# Questions about an antibody against a Rhodococcus carrier domain

The target is a carrier domain-containing protein from Rhodococcus: MQRSQFDSVLAALAPESVVAPDRPFSQSSIDSLGVVNILVAIEDAFGVEFDEQSLTAGMALSPDVLFDTVSNLAAA

The starting antibody Fv, numbered sequentially along each chain: VH: EVKLEESGGGLVQPGGSMKLSCATSGFTSDYYLIDWVRQSPEKGLEWVAEILIQRFASATYYAESVKGRFTISRDDSKRRVYLQMNTLRAEDTGIYYCTGIDNDIGTFAYWGQGTLVTVSA VL: DVVMTQTPLSLPVSLGNQASISCRSSQSLLNSQGDNSLHWYLQKPGQSPKLLIYKASNRFSGVPDRFSGSGSGTDFTLKISRVEAEDLGVYFCSQRVQIPVTFGSGTKLEIK

A model of the two together, with the target as the first chain:
């Protein structure tokens, strides 16, 4: 999976997060519903399905962490 | 068509436990968050806890004032959300509302009638 | 935590007159989607809160058009153009730009 494709999807929902890829979404004016919407958009765009183990790493998701998670799910 | 109904409130001594239940109906399946919000004369409206849908690991969030003492959970087969309240304190006294968030509206669009919790010696 | 400050705390008004309630936040409520995540609720005596206005200016279903919301960023206003007896109660603002969700202390609308 290409990072540029990931960033394009993310920019539609959280454009400030694209330019701060190590910042958790919780620190970027994104509430829990906003995080759910990002995850759904990523699932739809890349044909992946998140599960408890891929999402529960302390809920400190950032663009970098999410990209790594999606890349691992897509490679399987 | 969305309906929320709380139950399980009552009188309890400090240090005691109580479990609230919220019956839910009319939600579409994929995008609802269920929250507990409480109200007291001293603190007004205060957000307490939130649980996400099971698809996203039923992730939970808590107000700092209740973290470690309260546990929000869900049983989808019964269409219920629960709030287990342990180590209750006088400041936990209030009316507890179950609330639902509509994805398009982005806030508490649906409120139950509330259930009273009184923590008193 | 985002602090929500409402003024006035009590608002006596004559029926048929305009009422205006202010809500200010300690930080911008503009979210990543470009919406002001500021919401207004009315709690009538003996009832639970009910959603009135969402995302600063949108009336929830069934809310009369005499209710309007405006503002952006940190300053928001709820306006009732012609107060009716059924409008009495306590008005709350809240933010959901981030968790924890926080509420204003309320404005009690009452008849002179």
């Amino acid at each position: 999976m290409q990072r540029s494709q990931f960033d394009s999807v993310l920019a539609a929902l959280a454009p400030e997060s694209v330019v701060a890829p190590d910042r958790p979404f919780s620190q970027s004016s994104i509430d829990s519903l906003g995080v759910v919407n990002i995850l759904v958009a990523i699932e739809d765009a890349f044909g992946v399905e998140f599960d408890e183990q891929s999402l529960t790493a302390g809920m400190a998701l950032s663009p970098d962490v999410l990209f790594d998670t999606v890349s691992n799910l897509a490679a399987a | 068509e969305v309906k929320l109904e709380e139950s399980g409130g009552g009188l309890v001594q400090p240090g005691g436990s109580m479990k609230l239940s919220c019956a839910t109906s009319g939600f579409t399946s994929d995008y609802y968050l269920i929250d507990w919000v409480r109200q007291s004369p001293e603190k007004g409206l205060e957000w307490v806890a939130e649980i996400l849908i099971q698809r996203f690991a039923s992730a939970t969030y808590y107000a700092e004032s209740v973290k470690g003492r309260f546990t929000i959970s869900r049983d989808d087969s019964k269409r219920r959300v629960y709030l287990q309240m342990n180590t209750l304190r006088a400041e936990d006294t209030g009316i507890y509302y179950c609330t639902g968030i509509d994805n398009d509206i982005g806030t508490f669009a649906y409120w139950g009638q509330g259930t009273l919790v009184t923590v008193s010696a | 935590d985002v602090v929500m400050t409402q003024t006035p705390l009590s608002l006596p008004v004559s029926l048929g007159n305009q009422a205006s309630i202010s809500c200010r936040s300690s930080q911008s409520l503009l979210n990543s989607q470009g919406d002001n995540s500021l919401h207004w609720y009315l709690q009538k005596p003996g009832q639970s809160p009910k959603l009135l206005i969402y995302k600063a200016s949108n009336r929830f279903s069934g809310v009369p058009d005499r209710f309007s919301g405006s503002g952006s960023g940190t300053d928001f206003t709820l306006k009732i153009s012609r107060v009716e007896a059924e409008d009495l109660g306590v008005y709350f603002c809240s933010q959901r730009v981030q968790i924890p969700v926080t509420f204003g202390s309320g404005t009690k609308l009452e008849i002179k």

Every structure and every effect on binding here is a computer model's prediction, and none is measured.

## The CDR-H2 side

Q: Round 1. True or false: with heavy-chain F56L, the antibody no longer binds as well as the starting design.

A: True, it is predicted to bind less well. Heavy-chain Phe56, in CDR-H2, rests against target Val36, Leu39, Val40 and Leu55. With leucine, the model finds no reliable binding arrangement. Perhaps the smaller side chain covers too little of this hydrophobic patch. Phenylalanine stays.

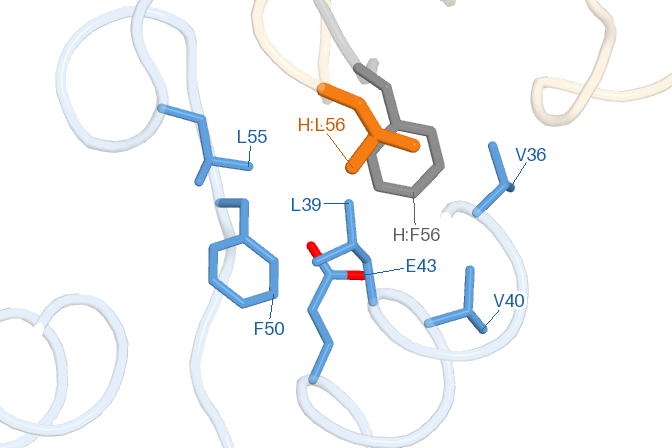
Heavy-chain F56L, with the old side chain gray, the new one orange, and target Val36, Leu39, Val40 and Leu55 among the residues in blue. In every panel, a dashed line is a polar contact in that particular model; the text follows the consensus of the predictions, so the two can differ.

Q: Round 2. Is heavy-chain Q54M affinity-enhancing, affinity-reducing or affinity-neutral?

A: Affinity-enhancing, by prediction, and it becomes the running best. In CDR-H2, Gln54 has no stable partner, whereas Met54 reaches target Leu55. A flexible, nonpolar side chain plausibly suits this patch better than an amide. Heavy-chain Ala59 and Tyr61 also gain contacts with that leucine, while heavy-chain Phe56 leaves target Val36, Leu39 and Val40.

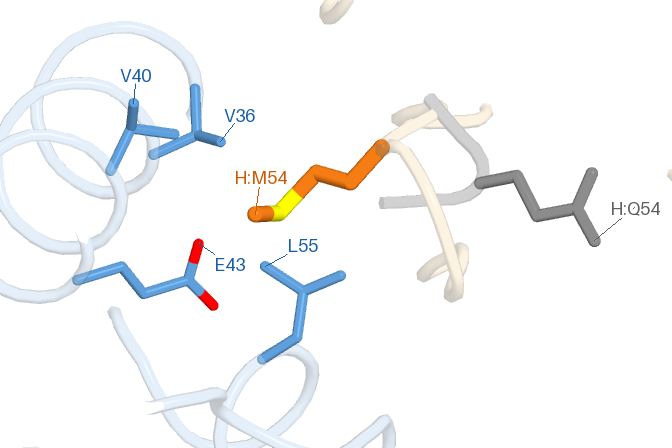
Heavy-chain Q54M near target Val36, Val40, Glu43 and Leu55, with the old binder laid onto the new pose.

## The light-chain loops and CDR-H3

Q: Round 3. Does light-chain I99T weaken or strengthen association with the target?

A: Neither, in the model, so the running best stands. At this CDR-L3 position, both isoleucine and threonine lie against target Met59, which suggests that a smaller, more polar side chain can serve here.

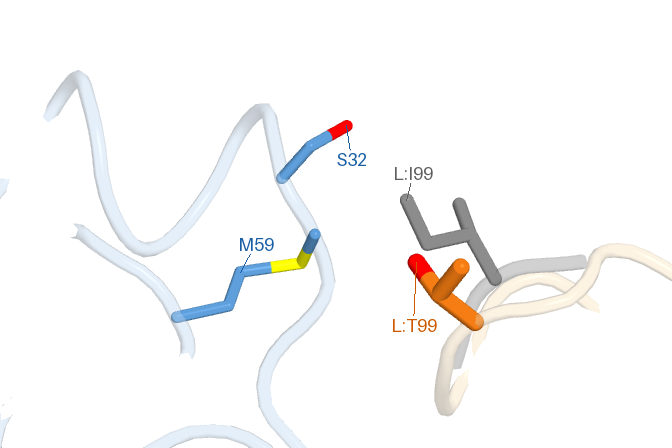
Light-chain I99T beside target Ser32 and Met59.

Q: Round 4. Is binding impaired by heavy-chain G106L?

A: Yes, predicted binding is severely impaired. Gly106, in CDR-H3, only grazes target Leu33, and the leucine variant cannot be placed with confidence. There may be no room for a side chain, or the loop may need glycine's backbone freedom. Glycine stays.

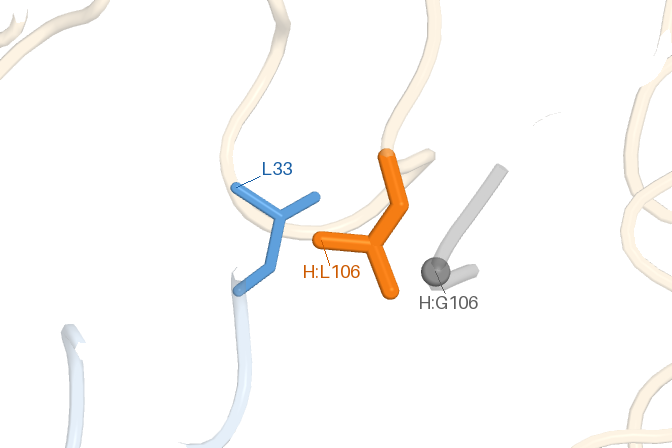
Heavy-chain G106L beside target Leu33.

Q: Round 5. Does light-chain N31W improve recognition of the target?

A: No, modelled recognition worsens greatly, and the edit is dropped. Asn31, in CDR-L1, brushes target Ser29. Tryptophan yields no dependable complex, so crowding by its large ring is only a guess.

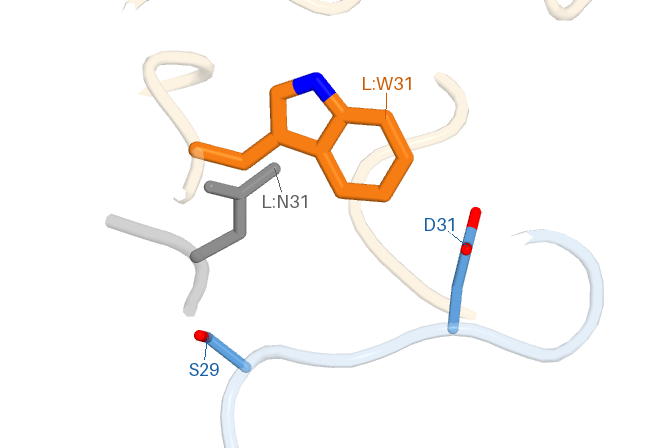
Light-chain N31W near target Ser29 and Asp31.

Q: Round 6. True or false: with light-chain S32Y, the antibody no longer binds as well as the running best.

A: False; it is now predicted to bind better, and the edit is kept. The CDR-L1 serine touches target Ile30 and shares a backbone hydrogen bond with target Ser29. Tyrosine retains both contacts and adds target Ala14, Gly34 and Ile38. Its ring probably covers nonpolar surface that serine cannot reach.

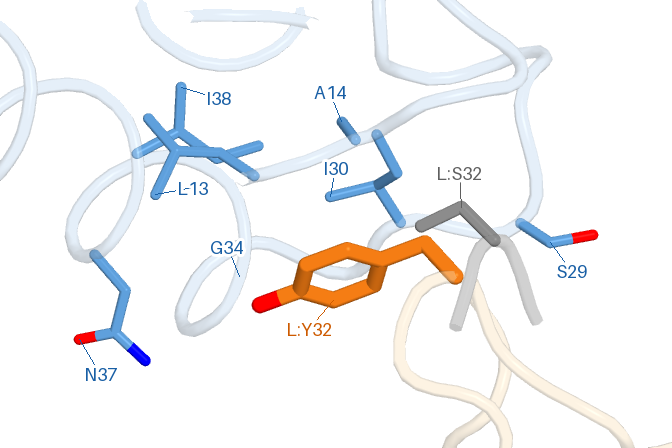
Light-chain S32Y among target Ala14, Ser29, Ile30, Gly34 and Ile38.

## CDR-H1 and the loops around target Ile30 to Leu33

Q: Round 7. How should heavy-chain D30S be classed: affinity-enhancing, affinity-reducing or affinity-neutral?

A: Affinity-enhancing, as computed, and it joins the running best. Neither residue at this CDR-H1 position holds a steady target contact, so direct contacts do not explain the gain. Elsewhere, heavy-chain Met54 reaches target Val40, while heavy-chain Arg55 and light-chain Val97 gain hydrogen bonds to the target backbone at Phe50 and Ile30, respectively. Light-chain Tyr32 loses its bond to target Ser29.

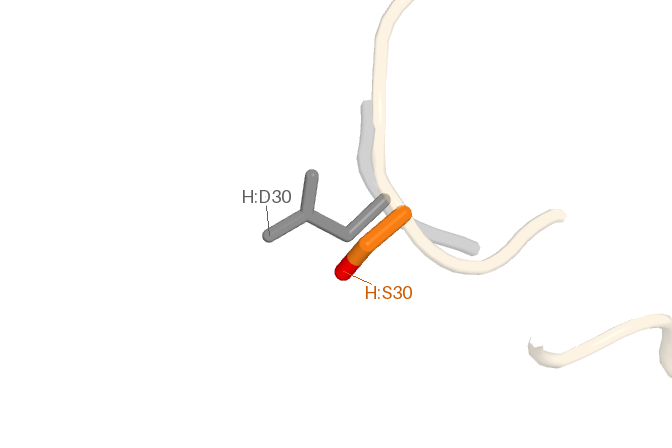
Heavy-chain D30S, with no target residue close enough to draw.

Q: Round 8. Does heavy-chain I101W weaken or strengthen the association?

A: It weakens the predicted association sharply and is discarded. In CDR-H3, Ile101 skims target Leu33, while tryptophan presses against it. However, heavy-chain Asn103 loses that same leucine, and heavy-chain Tyr61 loses a hydrogen bond to the backbone of target Met59. The bulky ring seems to gain its contact at the expense of others.

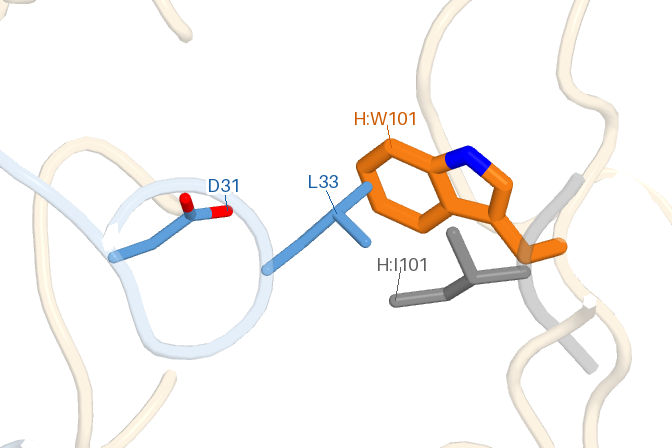
Heavy-chain I101W beside target Asp31 and Leu33.

Q: Round 9. Is binding impaired by light-chain R96G?

A: Yes, badly impaired in the prediction. Arg96, in CDR-L3, forms a salt bridge with target Asp31 and a hydrogen bond with target Ser32. Glycine can make neither side-chain interaction and scarcely meets the aspartate, which likely explains the loss. Arginine stays.

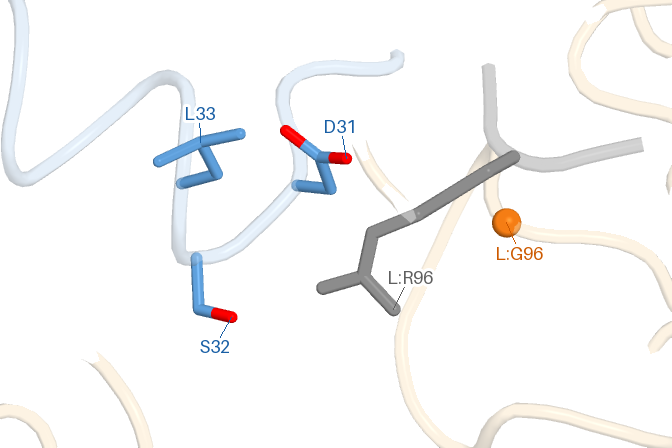
Light-chain R96G near target Asp31, Ser32 and Leu33.

Q: Round 10. Does light-chain Y32S confer improved recognition?

A: No, computed recognition is far worse, so tyrosine remains. By now its ring lies against target Val18, Ile30 and Gly34. Serine offers only a backbone hydrogen bond with target Ser29. The antibody shifts, and heavy-chain Arg55 loses its salt bridge to target Glu43, suggesting that the ring helps position the whole Fv.

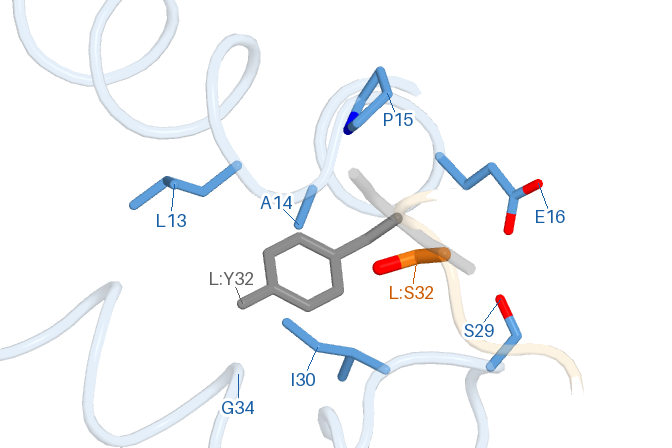
Light-chain Y32S near target Ala14, Ser29, Ile30 and Gly34.

## The heavy-chain face

Q: Round 11. True or false: with heavy-chain A59L, binding falls short of the running best.

A: True, it is expected to bind less well. The CDR-H2 alanine lightly touches target Leu55, Thr56 and Gly58. Leucine settles against target Ala57, while heavy-chain Met54 trades target Val40 and Leu55 for Leu39. The extra bulk may displace the loop. Alanine stays.

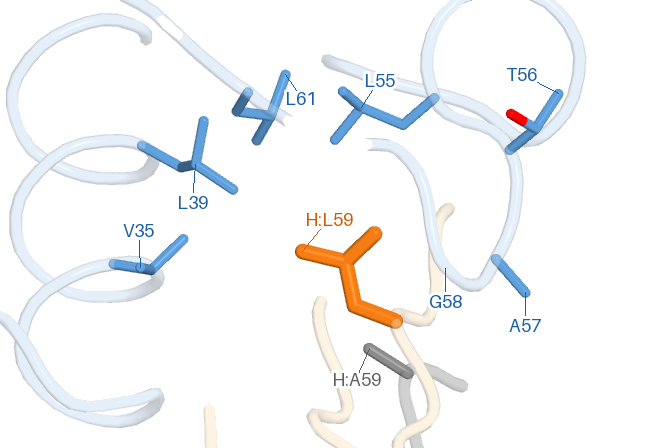
Heavy-chain A59L beside target Leu55, Thr56, Ala57 and Gly58.

Q: Round 12. Is heavy-chain Y31L affinity-enhancing, affinity-reducing or affinity-neutral?

A: Affinity-reducing, in the model, and it is not kept. Tyr31, in CDR-H1, covers target Val36 and Val40 and hydrogen-bonds to target Asn37. Leucine meets target Leu33 and Val36 but has no polar group. This helix appears to suit tyrosine's combination of ring and hydroxyl.

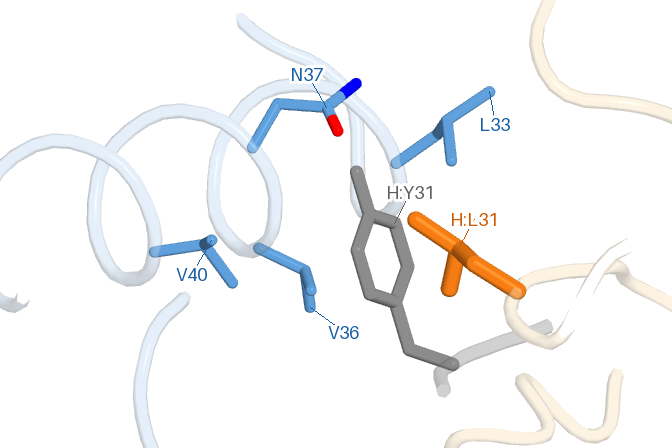
Heavy-chain Y31L against target Leu33, Val36, Asn37 and Val40.

Q: Round 13. Does heavy-chain F56H weaken or strengthen the association?

A: It is predicted to do neither, and the running best stands. Both rings merely graze target Glu52. Unlike in round 1, this position now lies away from the hydrophobic patch, which may explain its tolerance.

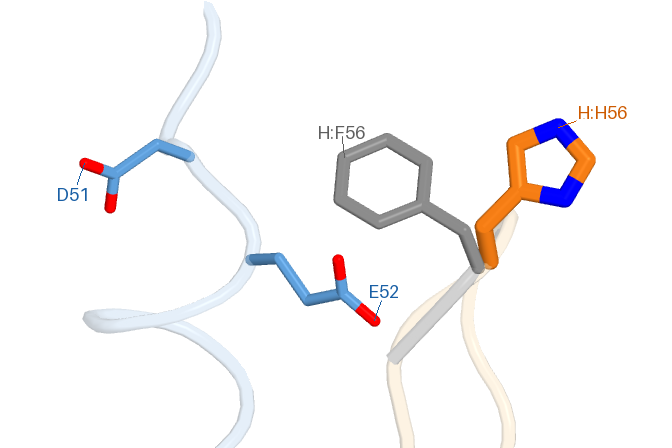
Heavy-chain F56H near target Asp51 and Glu52.

Q: Round 14. Is binding impaired by heavy-chain A57K?

A: No, predicted binding is preserved, though the edit is not carried forward. The CDR-H2 alanine contacts target Glu52 and Leu55. Lysine keeps both, adding a salt bridge to target Glu49 and a hydrogen bond to the backbone of target Phe50. Meanwhile heavy-chain Arg55 loses its bridge to target Glu43, so gains and losses may cancel.

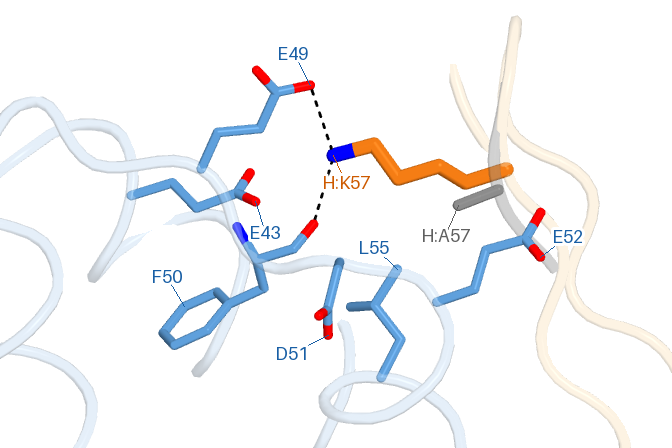
Heavy-chain A57K near target Glu43, Glu49, Phe50, Glu52 and Leu55, with the old binder laid onto the new pose.

Q: Round 15. Does heavy-chain E50T improve recognition of the target?

A: No, predicted recognition falls steeply. Glu50, in CDR-H2, hydrogen-bonds to target Ser32, which threonine hardly reaches. Heavy-chain Met54 and Arg55 lose contacts too. Glutamate's length and carboxylate probably anchor this region, and it stays.

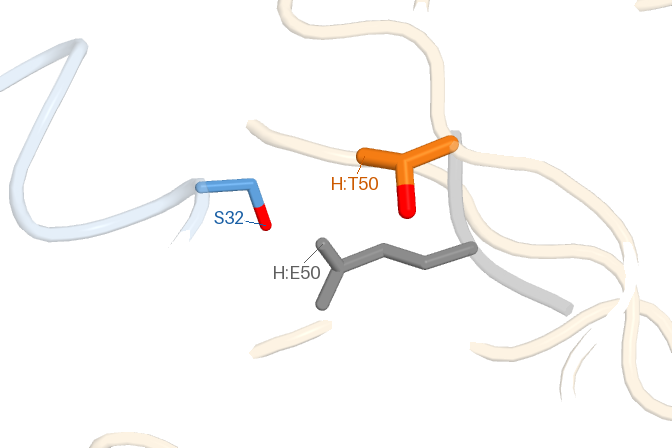
Heavy-chain E50T beside target Ser32.

Q: Round 16. True or false: with heavy-chain F56Y, the antibody no longer binds as well as the running best.

A: False; it is predicted to bind about as well. Like phenylalanine, tyrosine only skims target Glu52, so the hydroxyl apparently adds little. The running best is unchanged.

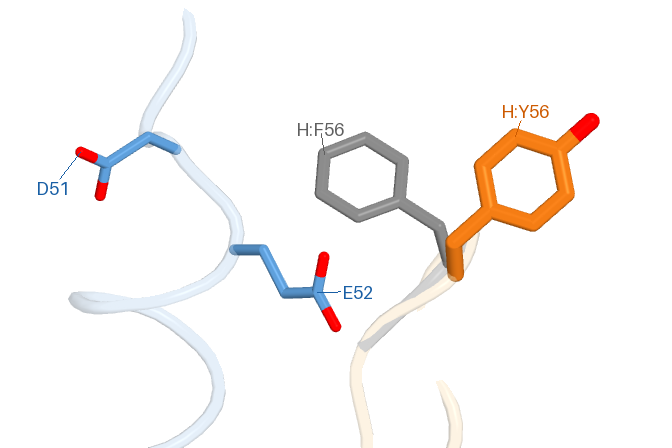
Heavy-chain F56Y near target Asp51 and Glu52.

## The whole interface

The best design carries heavy-chain D30S+Q54M and light-chain S32Y, and is predicted to bind far better than the start, with a confidently modelled interface: VH: EVKLEESGGGLVQPGGSMKLSCATSGFTSSYYLIDWVRQSPEKGLEWVAEILIMRFASATYYAESVKGRFTISRDDSKRRVYLQMNTLRAEDTGIYYCTGIDNDIGTFAYWGQGTLVTVSA VL: DVVMTQTPLSLPVSLGNQASISCRSSQSLLNYQGDNSLHWYLQKPGQSPKLLIYKASNRFSGVPDRFSGSGSGTDFTLKISRVEAEDLGVYFCSQRVQIPVTFGSGTKLEIK

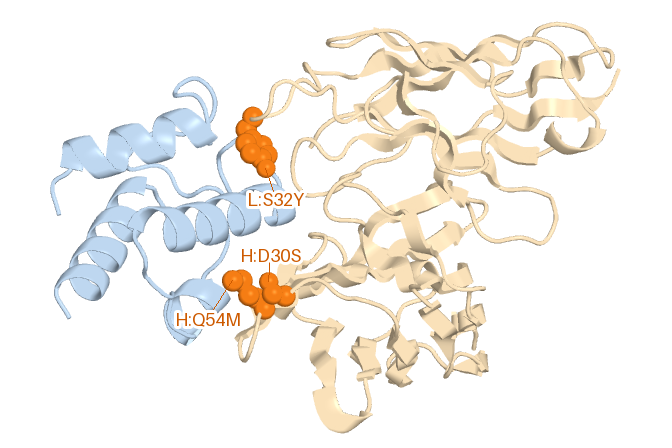
The final complex, with the target pale blue, the binder pale orange and the side chains that differ from the start as orange spheres.

What does this target want from a binder? The predictions favor long, charged side chains around target Asp31 and Ser32, supplied by light-chain Arg96 and heavy-chain Glu50. They favor tyrosine at light-chain 32, over target Ile30 and Gly34, and at heavy-chain 31, along target Val36 to Val40. Nonpolar methionine at heavy-chain 54 suits target Val40 and Leu55. Serine is preferred to aspartate at heavy-chain 30, for reasons that remain unclear.

The predictions argue against shortening the charged anchors, giving up either tyrosine, or adding bulk at heavy-chain Ala59, Ile101 and Gly106 or light-chain Asn31. Heavy-chain 57 and light-chain 99 tolerate the edits tried without benefit, as does heavy-chain 56 once it has left the hydrophobic patch.